# Designing a minibinder against a WbuC-family cupin

The target is a cupin fold metalloprotein of the WbuC family from Campylobacter fetus.

Target sequence: MKDFINFKRDQKALTPSFFSGDSGIINKEDIENLKIYAKNNKTTARLNLFSSSDDILQYMLICHPYKKDIKCKKFKNQASIYTIIEGEIEFNLYDDDLNLEKSFILGKYNFSIRIPKNKFYKFIMKSDLAVFIEMRNGPYTKEHKVELSW

Starting binder: GLEKYREEVIEAAKYLGDEVKPIVELQLEVIDAGEVTDAQAEQLMVYLEQLWGFAGKTTDPVAEAAYIQLKEVIQDLLYKLDPEYKDPGSD

Computed backbone of the complex, before any changes:
């Protein structure tokens, strides 16, 4: 299996994920290589600026190379930040009764959104490809994510 | 429930050839058992890599979608059945 130069594959990540090697730097060439990898393999792929799921900072640069149906979800006790690099993503935020409260499009005008802990939101691709940053306070556990069927 | 995955695997397999037979067989075995062993999880990860390769190489959009469906089932099965396999992103 072929890895990125200076990146180490996370062998237990179900989505191809690569740690940023010894330097902890993601440069423009790394982003282009990630996009090529994601397109060639028809899969989401990630570059992580952290070393393990135990890290207090979870910073992921992500390429979605096709429109994916991503379920509405929230993270208990974790806030999230998304920053768009390429493409367009709609974020729909819901109140506790699951009524649509706010809607934003990241792309040419809005660049980042912060989603508070315990807030249901839906991530909707509006472009055929998206490159973006997803950040969340760590540590990671599966129990933090609450996902709906839609 | 894992029954929806059985239906998805069987449907995707209709559009693909012999190359996915062992992949489909292992997925169905895990679905039927409702659990996965370490050896099965490792093999499913190998098949996941193969499916990425198949999806990347094919020029048939129907086959491409079917390969993607099979790989997504592997991802969901391992996420649900094996605590060591993780997806720290939100996708």
């Amino acid at each position: 299996m072929k890895d990125f130069i200076n990146f180490k594959r996370d062998q237990k990540a179900l989505t191809p994920s690569f740690f940023s090697g010894d330097s902890g730097i993601i440069n423009k060439e790394d982003i282009e290589n990630l996009k090529i990898y994601a397109k060639n393999n028809k899969t989401t792929a990630r570059l992580n600026l952290f070393s393990s799921s135990d890290d207090i900072l979870q910073y992921m640069l992500i390429c979605h190379p096709y429109k994916k149906d991503i379920k509405c979800k929230k993270f208990k006790n974790q806030a999230s930040i998304y920053t768009i690099i390429e493409g367009e993503i709609e974020f729909n935020l819901y109140d506790d009764d699951l009524n649509l409260e706010k809607s934003f499009i990241l792309g040419k005008y809005n660049f980042s959104i912060r989603i508070p802990k315990n807030k249901f939101y839906k991530f909707i691709m509006k472009s055929d490809l998206a490159v973006f940053i997803e950040m969340r306070n760590g540590p990671y556990t599966k129990e933090h994510k609450v996902e709906l069927s839609w | 429930g894992l029954e929806k995955y059985r239906e998805e695997v069987i449907e995707a397999a209709k559009y693909l050839g012999d190359e996915v037979k062992p992949i489909v067989e292992l997925q169905l075995e895990v679905i039927d058992a409702g659990e996965v062993t370490d050896a099965q999880a490792e093999q499913l990860m190998v098949y996941l890599e193969q499916l990425w390769g198949f999806a990347g190489k094919t020029t048939d959009p129907v086959a491409e979608a079917a390969y993607i469906q099979l790989k997504e089932v592997i991802q969901d099965l391992l996420y649900k059945l094996d605590p060591e396999y993780k997806d720290p992103g939100s996708d």

All structures and effects described here were computed, with none measured by experiment.

## Helices 3 and 4

The first candidate made the edit E72->F in helix 4, where the glutamate hydrogen-bonded to the target's Y66. The binder was predicted to bind about as well, and the starting design remained the current lead. Phenylalanine only grazed Y66, and the binder's K71 lost its contacts too, so these interactions probably contributed little.

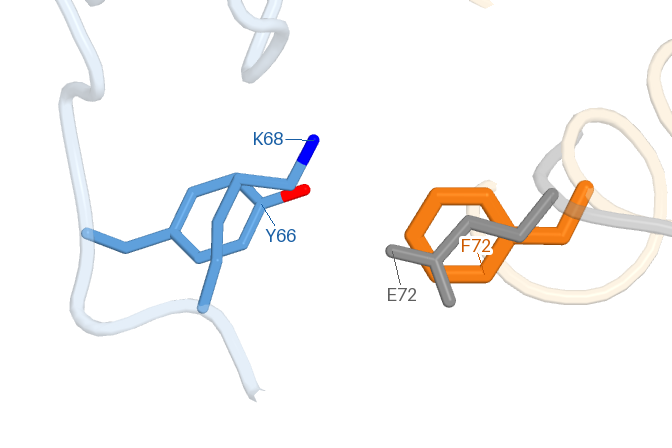
E72->F near the target's Y66 and K68, with the old side chain gray, the new one orange and target residues blue. The close-ups each come from a single predicted structure, whose polar contacts are dashed; the description keeps to bonds found in a majority of the models.

Next came G56->E in helix 3, where glycine brushed the target's N40 and K42. The predicted effect was weaker binding. Glutamate rested against N40, but the binder's A55 lost its packing on K42 and K71 lost its contacts. A long side chain may have kept the helix from sitting close.

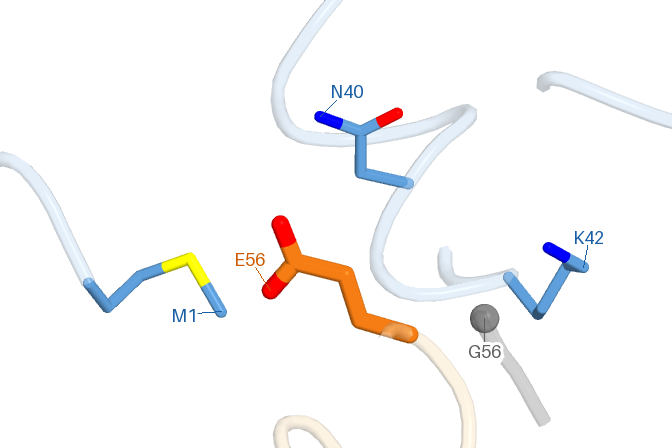
G56->E with the target's M1, N40 and K42.

## The C-terminal loop

G89->S replaced a glycine in light contact with the target's R46, M60, E134 and K145. The complex was expected to form about as readily, so the edit was not kept. Serine hydrogen-bonded to the target's K145 and E147, but the binder's I68 and K71 lost contacts, perhaps offsetting the gains in the loop.

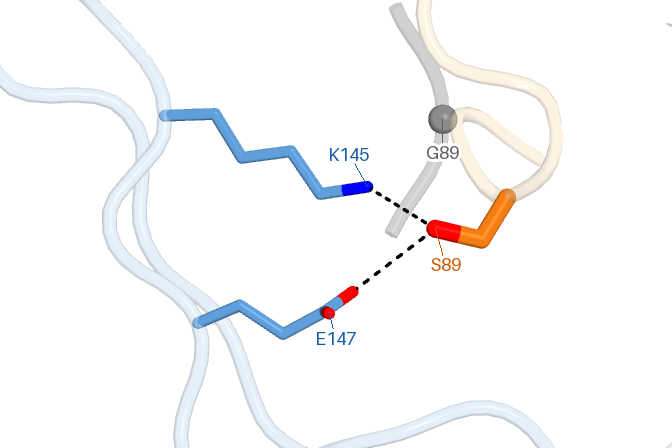
G89->S with the target's K145 and E147, the old binder overlaid on the new pose.

D82->E lengthened a residue whose hydrogen bond with the target's K142 involved the backbone. Modelled binding stayed about the same, as did the current lead. The bond survived, suggesting that it did not depend on the length of this side chain.

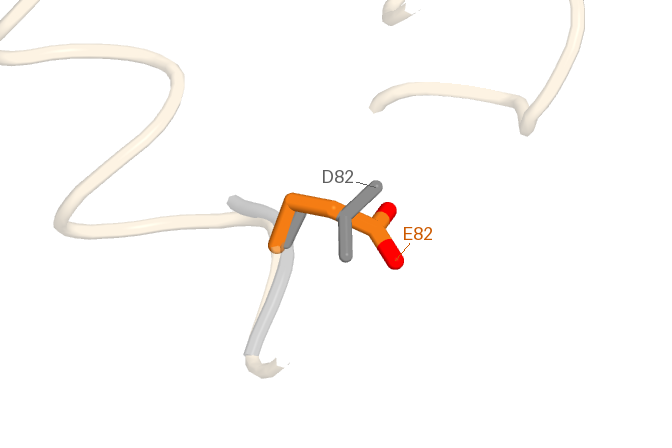
D82->E, with no target residue near enough to draw.

## The surface around the target's N41, K42 and T43

W52->F altered a helix 3 tryptophan that lay against the target's P16, N41 and T43 and hydrogen-bonded to T43. Predicted binding grew stronger, and this became the current lead. Phenylalanine kept all three packing partners without the hydrogen bond. The smaller ring may have fitted more comfortably, though the contacts alone did not explain the gain.

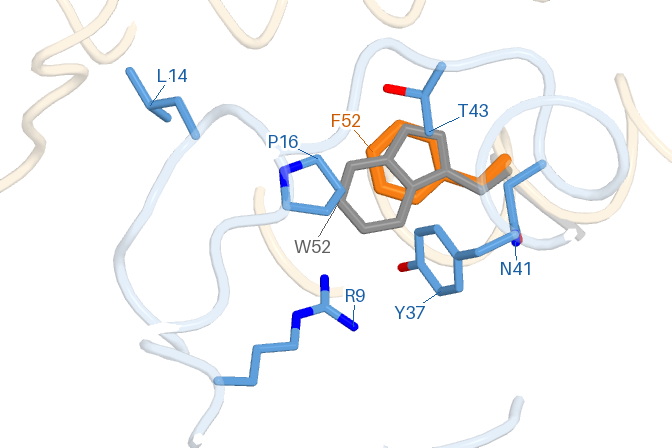
W52->F among the target's R9, L14, P16, Y37, N41 and T43.

E64->R reversed the charge of a helix 4 residue that packed against the target's K42 and formed a salt bridge with it. The complex was expected to form less readily. Arginine kept the packing but lost the bridge, and two neighbouring positive charges were probably unfavourable.

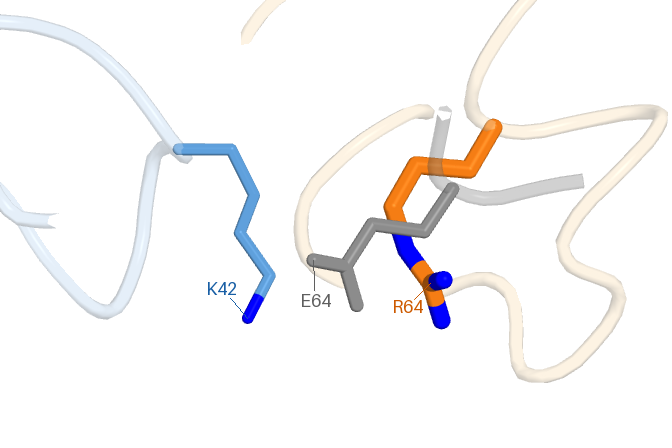
E64->R beside the target's K42.

F52->S removed the ring that covered the target's P16, N41 and T43. The binder was predicted to bind about equally well, and F52 stayed. Serine packed only against N41, while the binder's K71 gained hydrogen bonds to T43 and the K42 backbone. These may have compensated, and an aromatic ring did not seem essential here.

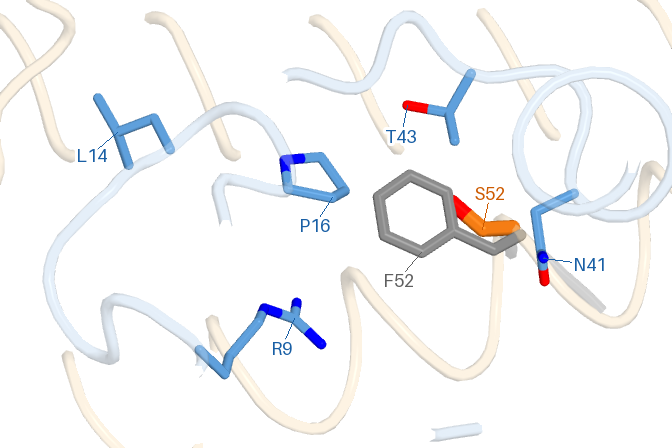
F52->S among the target's R9, L14, P16, N41 and T43.

## Helix 4 and the loop along the target's L14 and Y140

Y79->Q replaced a helix 4 tyrosine that lay against the target's L14 and K142, with a backbone hydrogen bond to K142. The computed effect was weaker binding. Glutamine kept that bond and the L14 contact but no longer packed on K142. The binder's D87 gained contacts, while K86 lost its backbone pairing with L14 and its packing on the target's Y140. The broad ring probably helped hold the following loop in position.

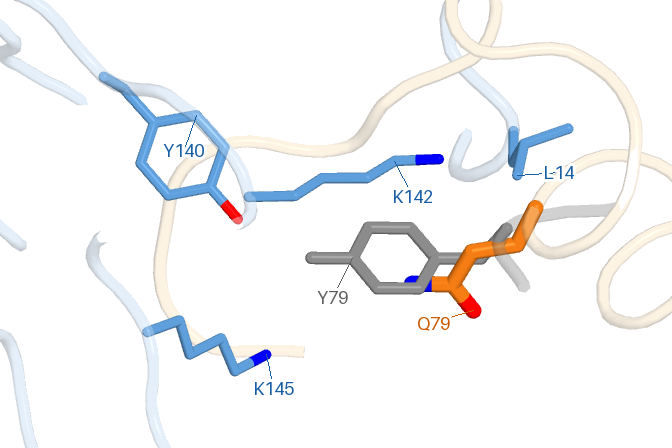
Y79->Q with the target's L14, Y140, K142 and K145.

E72->Q/Y85->L/P88->F changed three binder residues together. E72 had hydrogen-bonded to the target's Y66, Y85 had contacted its K12, L14 and K142, and P88 had rested on its M60 and Y140. The complex was expected to form far less readily. Q72 merely skimmed the target's K68, L85 kept the tyrosine's partners, and F88 reached the target's F19, F50, S53 and Y140. The binder's D87 lost its hydrogen bond to the target's T15. These changes did not clearly explain so large a drop, and no single edit could be blamed.

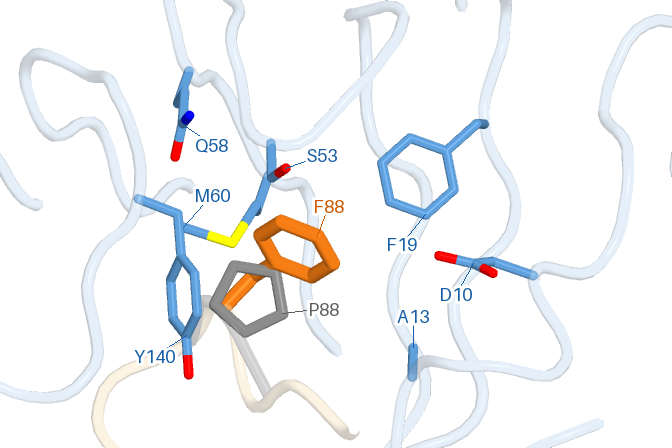
P88->F among the target's D10, A13, F19, S53, Q58, M60 and Y140.

I68->P/Y85->H/P88->G replaced the same two loop residues along with I68, which packed against the target's K42 and Y66. Predicted binding was far worse. The binder could not be placed reliably on the target, so no contacts could be read. Proline tends to break helices and glycine loosens loops, and either might have contributed.

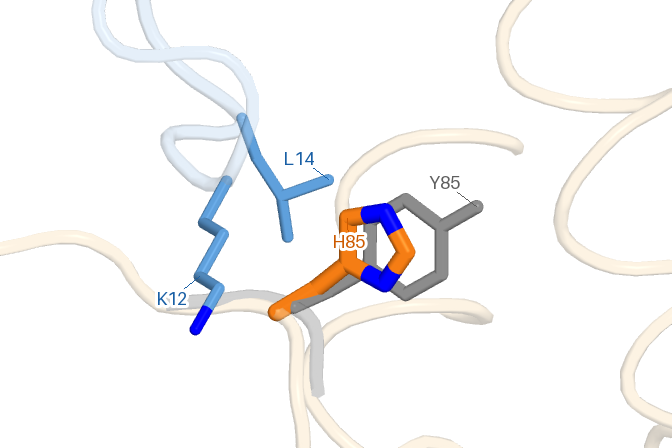
Y85->H near the target's K12 and L14.

P88->W on its own replaced the proline lying on the target's M60 and Y140. Predicted binding became far stronger, making this the current lead. Tryptophan packed against the target's F19, F50, S52, S53 and Y140 and hydrogen-bonded to its D10. The binder's S90 and D91 also gained contacts. The indole probably suited this site because it offers both a wide face for aromatic neighbours and an NH donor. Phenylalanine lacks that donor, but it was never tried here alone, so the two rings could not be compared fairly.

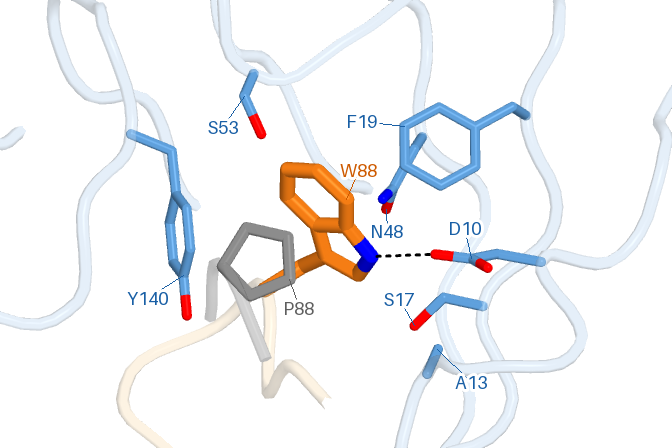
P88->W among the target's D10, A13, S17, F19, N48, S53 and Y140.

Q75->V/D87->H/S90->E altered three polar binder residues. Q75 had packed on the target's L14 and hydrogen-bonded to its backbone. D87 had formed a salt bridge with the target's R46 and hydrogen bonds with T15 and Y140. S90 had been bonded to the target's K73, Y82, Y121 and E134. The complex was expected to form far less readily. V75 lost the hydrogen bond, and H87 lost the links to T15 and R46. E90 gained packing and a salt bridge to K73, but placed its negative charge near E134. Both the lost bonds and this repulsion may have mattered, though their effects could not be separated.

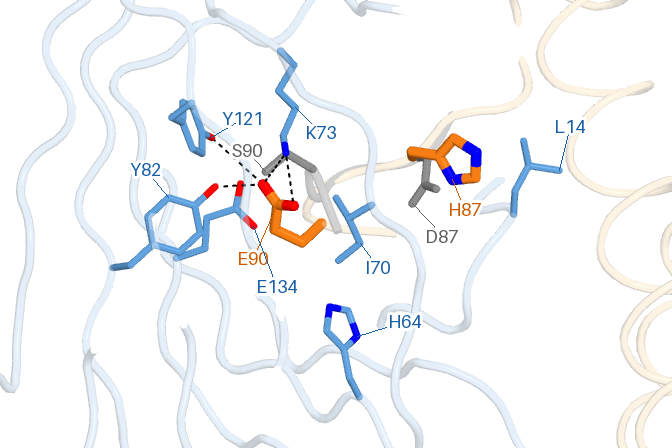
S90->E and D87->H with the target's L14, H64, I70, K73, Y82, Y121 and E134.

## Helices 1 and 2

I10->E changed a helix 1 residue with no consistent target contact. The binder was predicted to bind about the same, and the edit was left behind. Glutamate also stayed clear of the target, which probably explained the lack of effect.

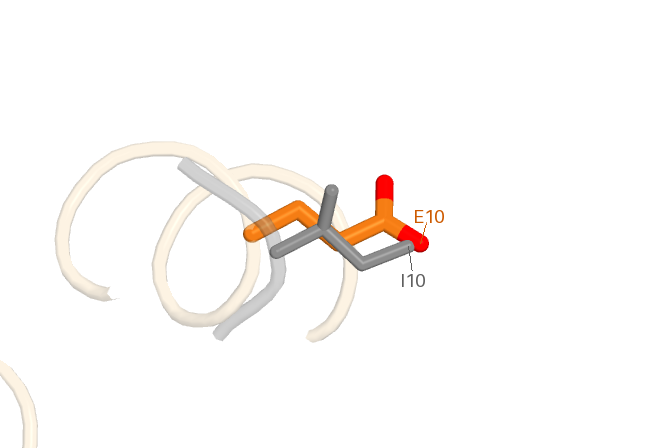
I10->E, with no target residue in drawing range.

P22->D changed a helix 2 residue that likewise lay off the interface. Modelled binding was neither clearly stronger nor weaker, and the current lead stood. Aspartate found no partner. The binder's S90 and D91 shed a few contacts, which apparently mattered little.

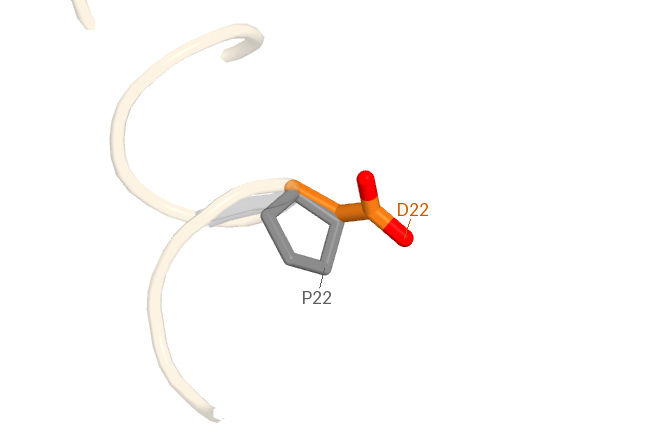
P22->D, with no target residue close enough to show.

## The target's R46 and K12

D32->A/K71->S/D87->N spanned helix 2, helix 4 and the loop. D32 had no regular target contact, K71 hydrogen-bonded to the target's Y66, and D87 engaged its T15, R46 and Y140. The complex was expected to form more readily, and all three edits entered the current lead. A32 and S71 made no lasting contacts. N87 lost the T15 bond, kept the Y140 bond and exchanged the R46 salt bridge for a hydrogen bond. The binder's D91 gained a salt bridge to the target's K68 and packing on K68 and I70, while some other contacts of S90 and D91 disappeared. The tail may have settled more favourably, but no edit could be credited alone.

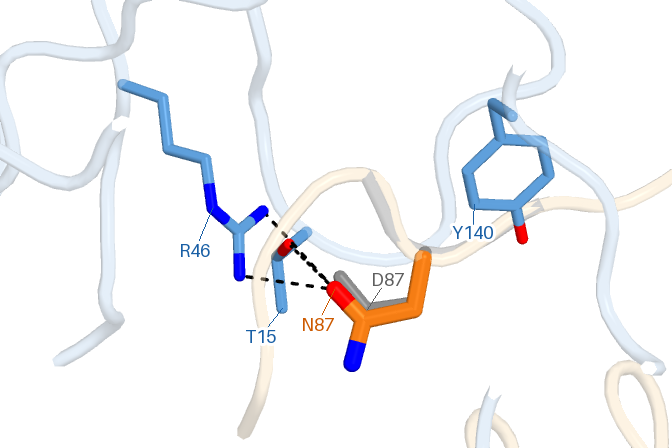
D87->N with the target's T15, R46 and Y140.

E84->W replaced a loop glutamate that formed a salt bridge with the target's K12. The binder was predicted to bind worse. Tryptophan packed against K12 but could not pair with its charge.

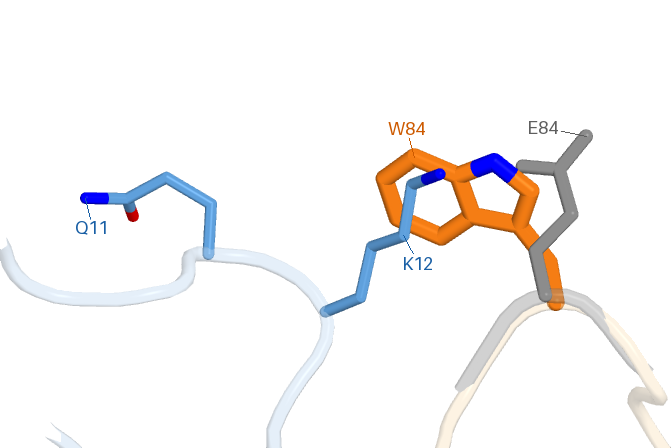
E84->W near the target's Q11 and K12.

E84->G removed that same glutamate side chain altogether. Predicted binding was about unchanged, and E84 was retained. Glycine hardly touched the target's K12, so the salt bridge appeared dispensable. Tryptophan's penalty therefore more likely came from its bulk than from the missing charge.

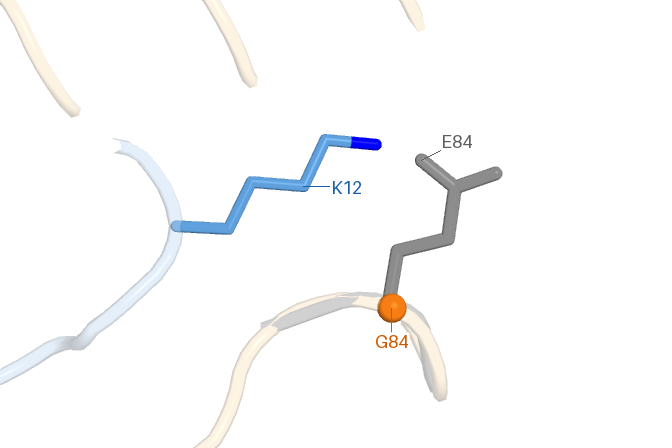
E84->G beside the target's K12.

## What this target wants from a binder

The best design carried D32->A/W52->F/K71->S/D87->N/P88->W. It was predicted to bind far better than the start, with a confidently modelled interface.

Final binder: GLEKYREEVIEAAKYLGDEVKPIVELQLEVIAAGEVTDAQAEQLMVYLEQLFGFAGKTTDPVAEAAYIQLSEVIQDLLYKLDPEYKNWGSD

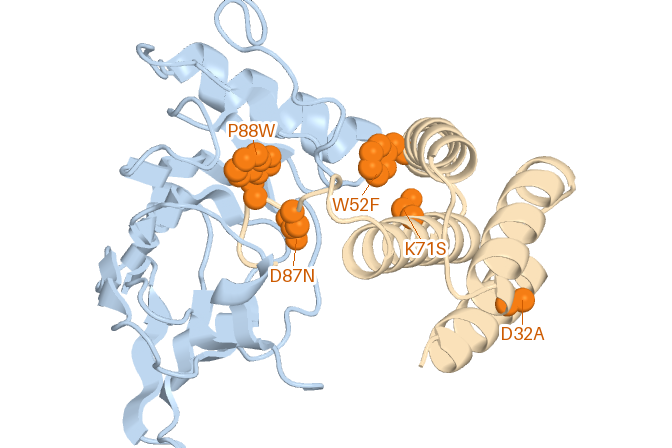
The final complex, with the target pale blue, the binder pale orange and side chains that differ from the start as orange spheres.

The predictions most clearly favoured tryptophan at binder position 88, packed against the target's F19, F50 and Y140 and hydrogen-bonded to D10. Around it, the binder's loop paired through its backbone with the target's K12 and L14, N87 and D91 offered polar partners to the target's R46, and the small S90 hydrogen-bonded to its Y82 and E134.

On the binder's helices, the predictions favoured tyrosine over glutamine at 79, against the target's L14 and K142, and glutamate over arginine at 64, beside its K42. At 52, phenylalanine was preferred to tryptophan, with serine doing about as well as phenylalanine. The hydrogen bonds from binder positions 71 and 72 to the target's Y66 seemed optional.

The predictions argued against glutamate at binder position 56 and a bulky ring at 84. Proline at 68 and an acid at 90, close to the target's E134, also deserved caution, though each was seen only alongside other edits.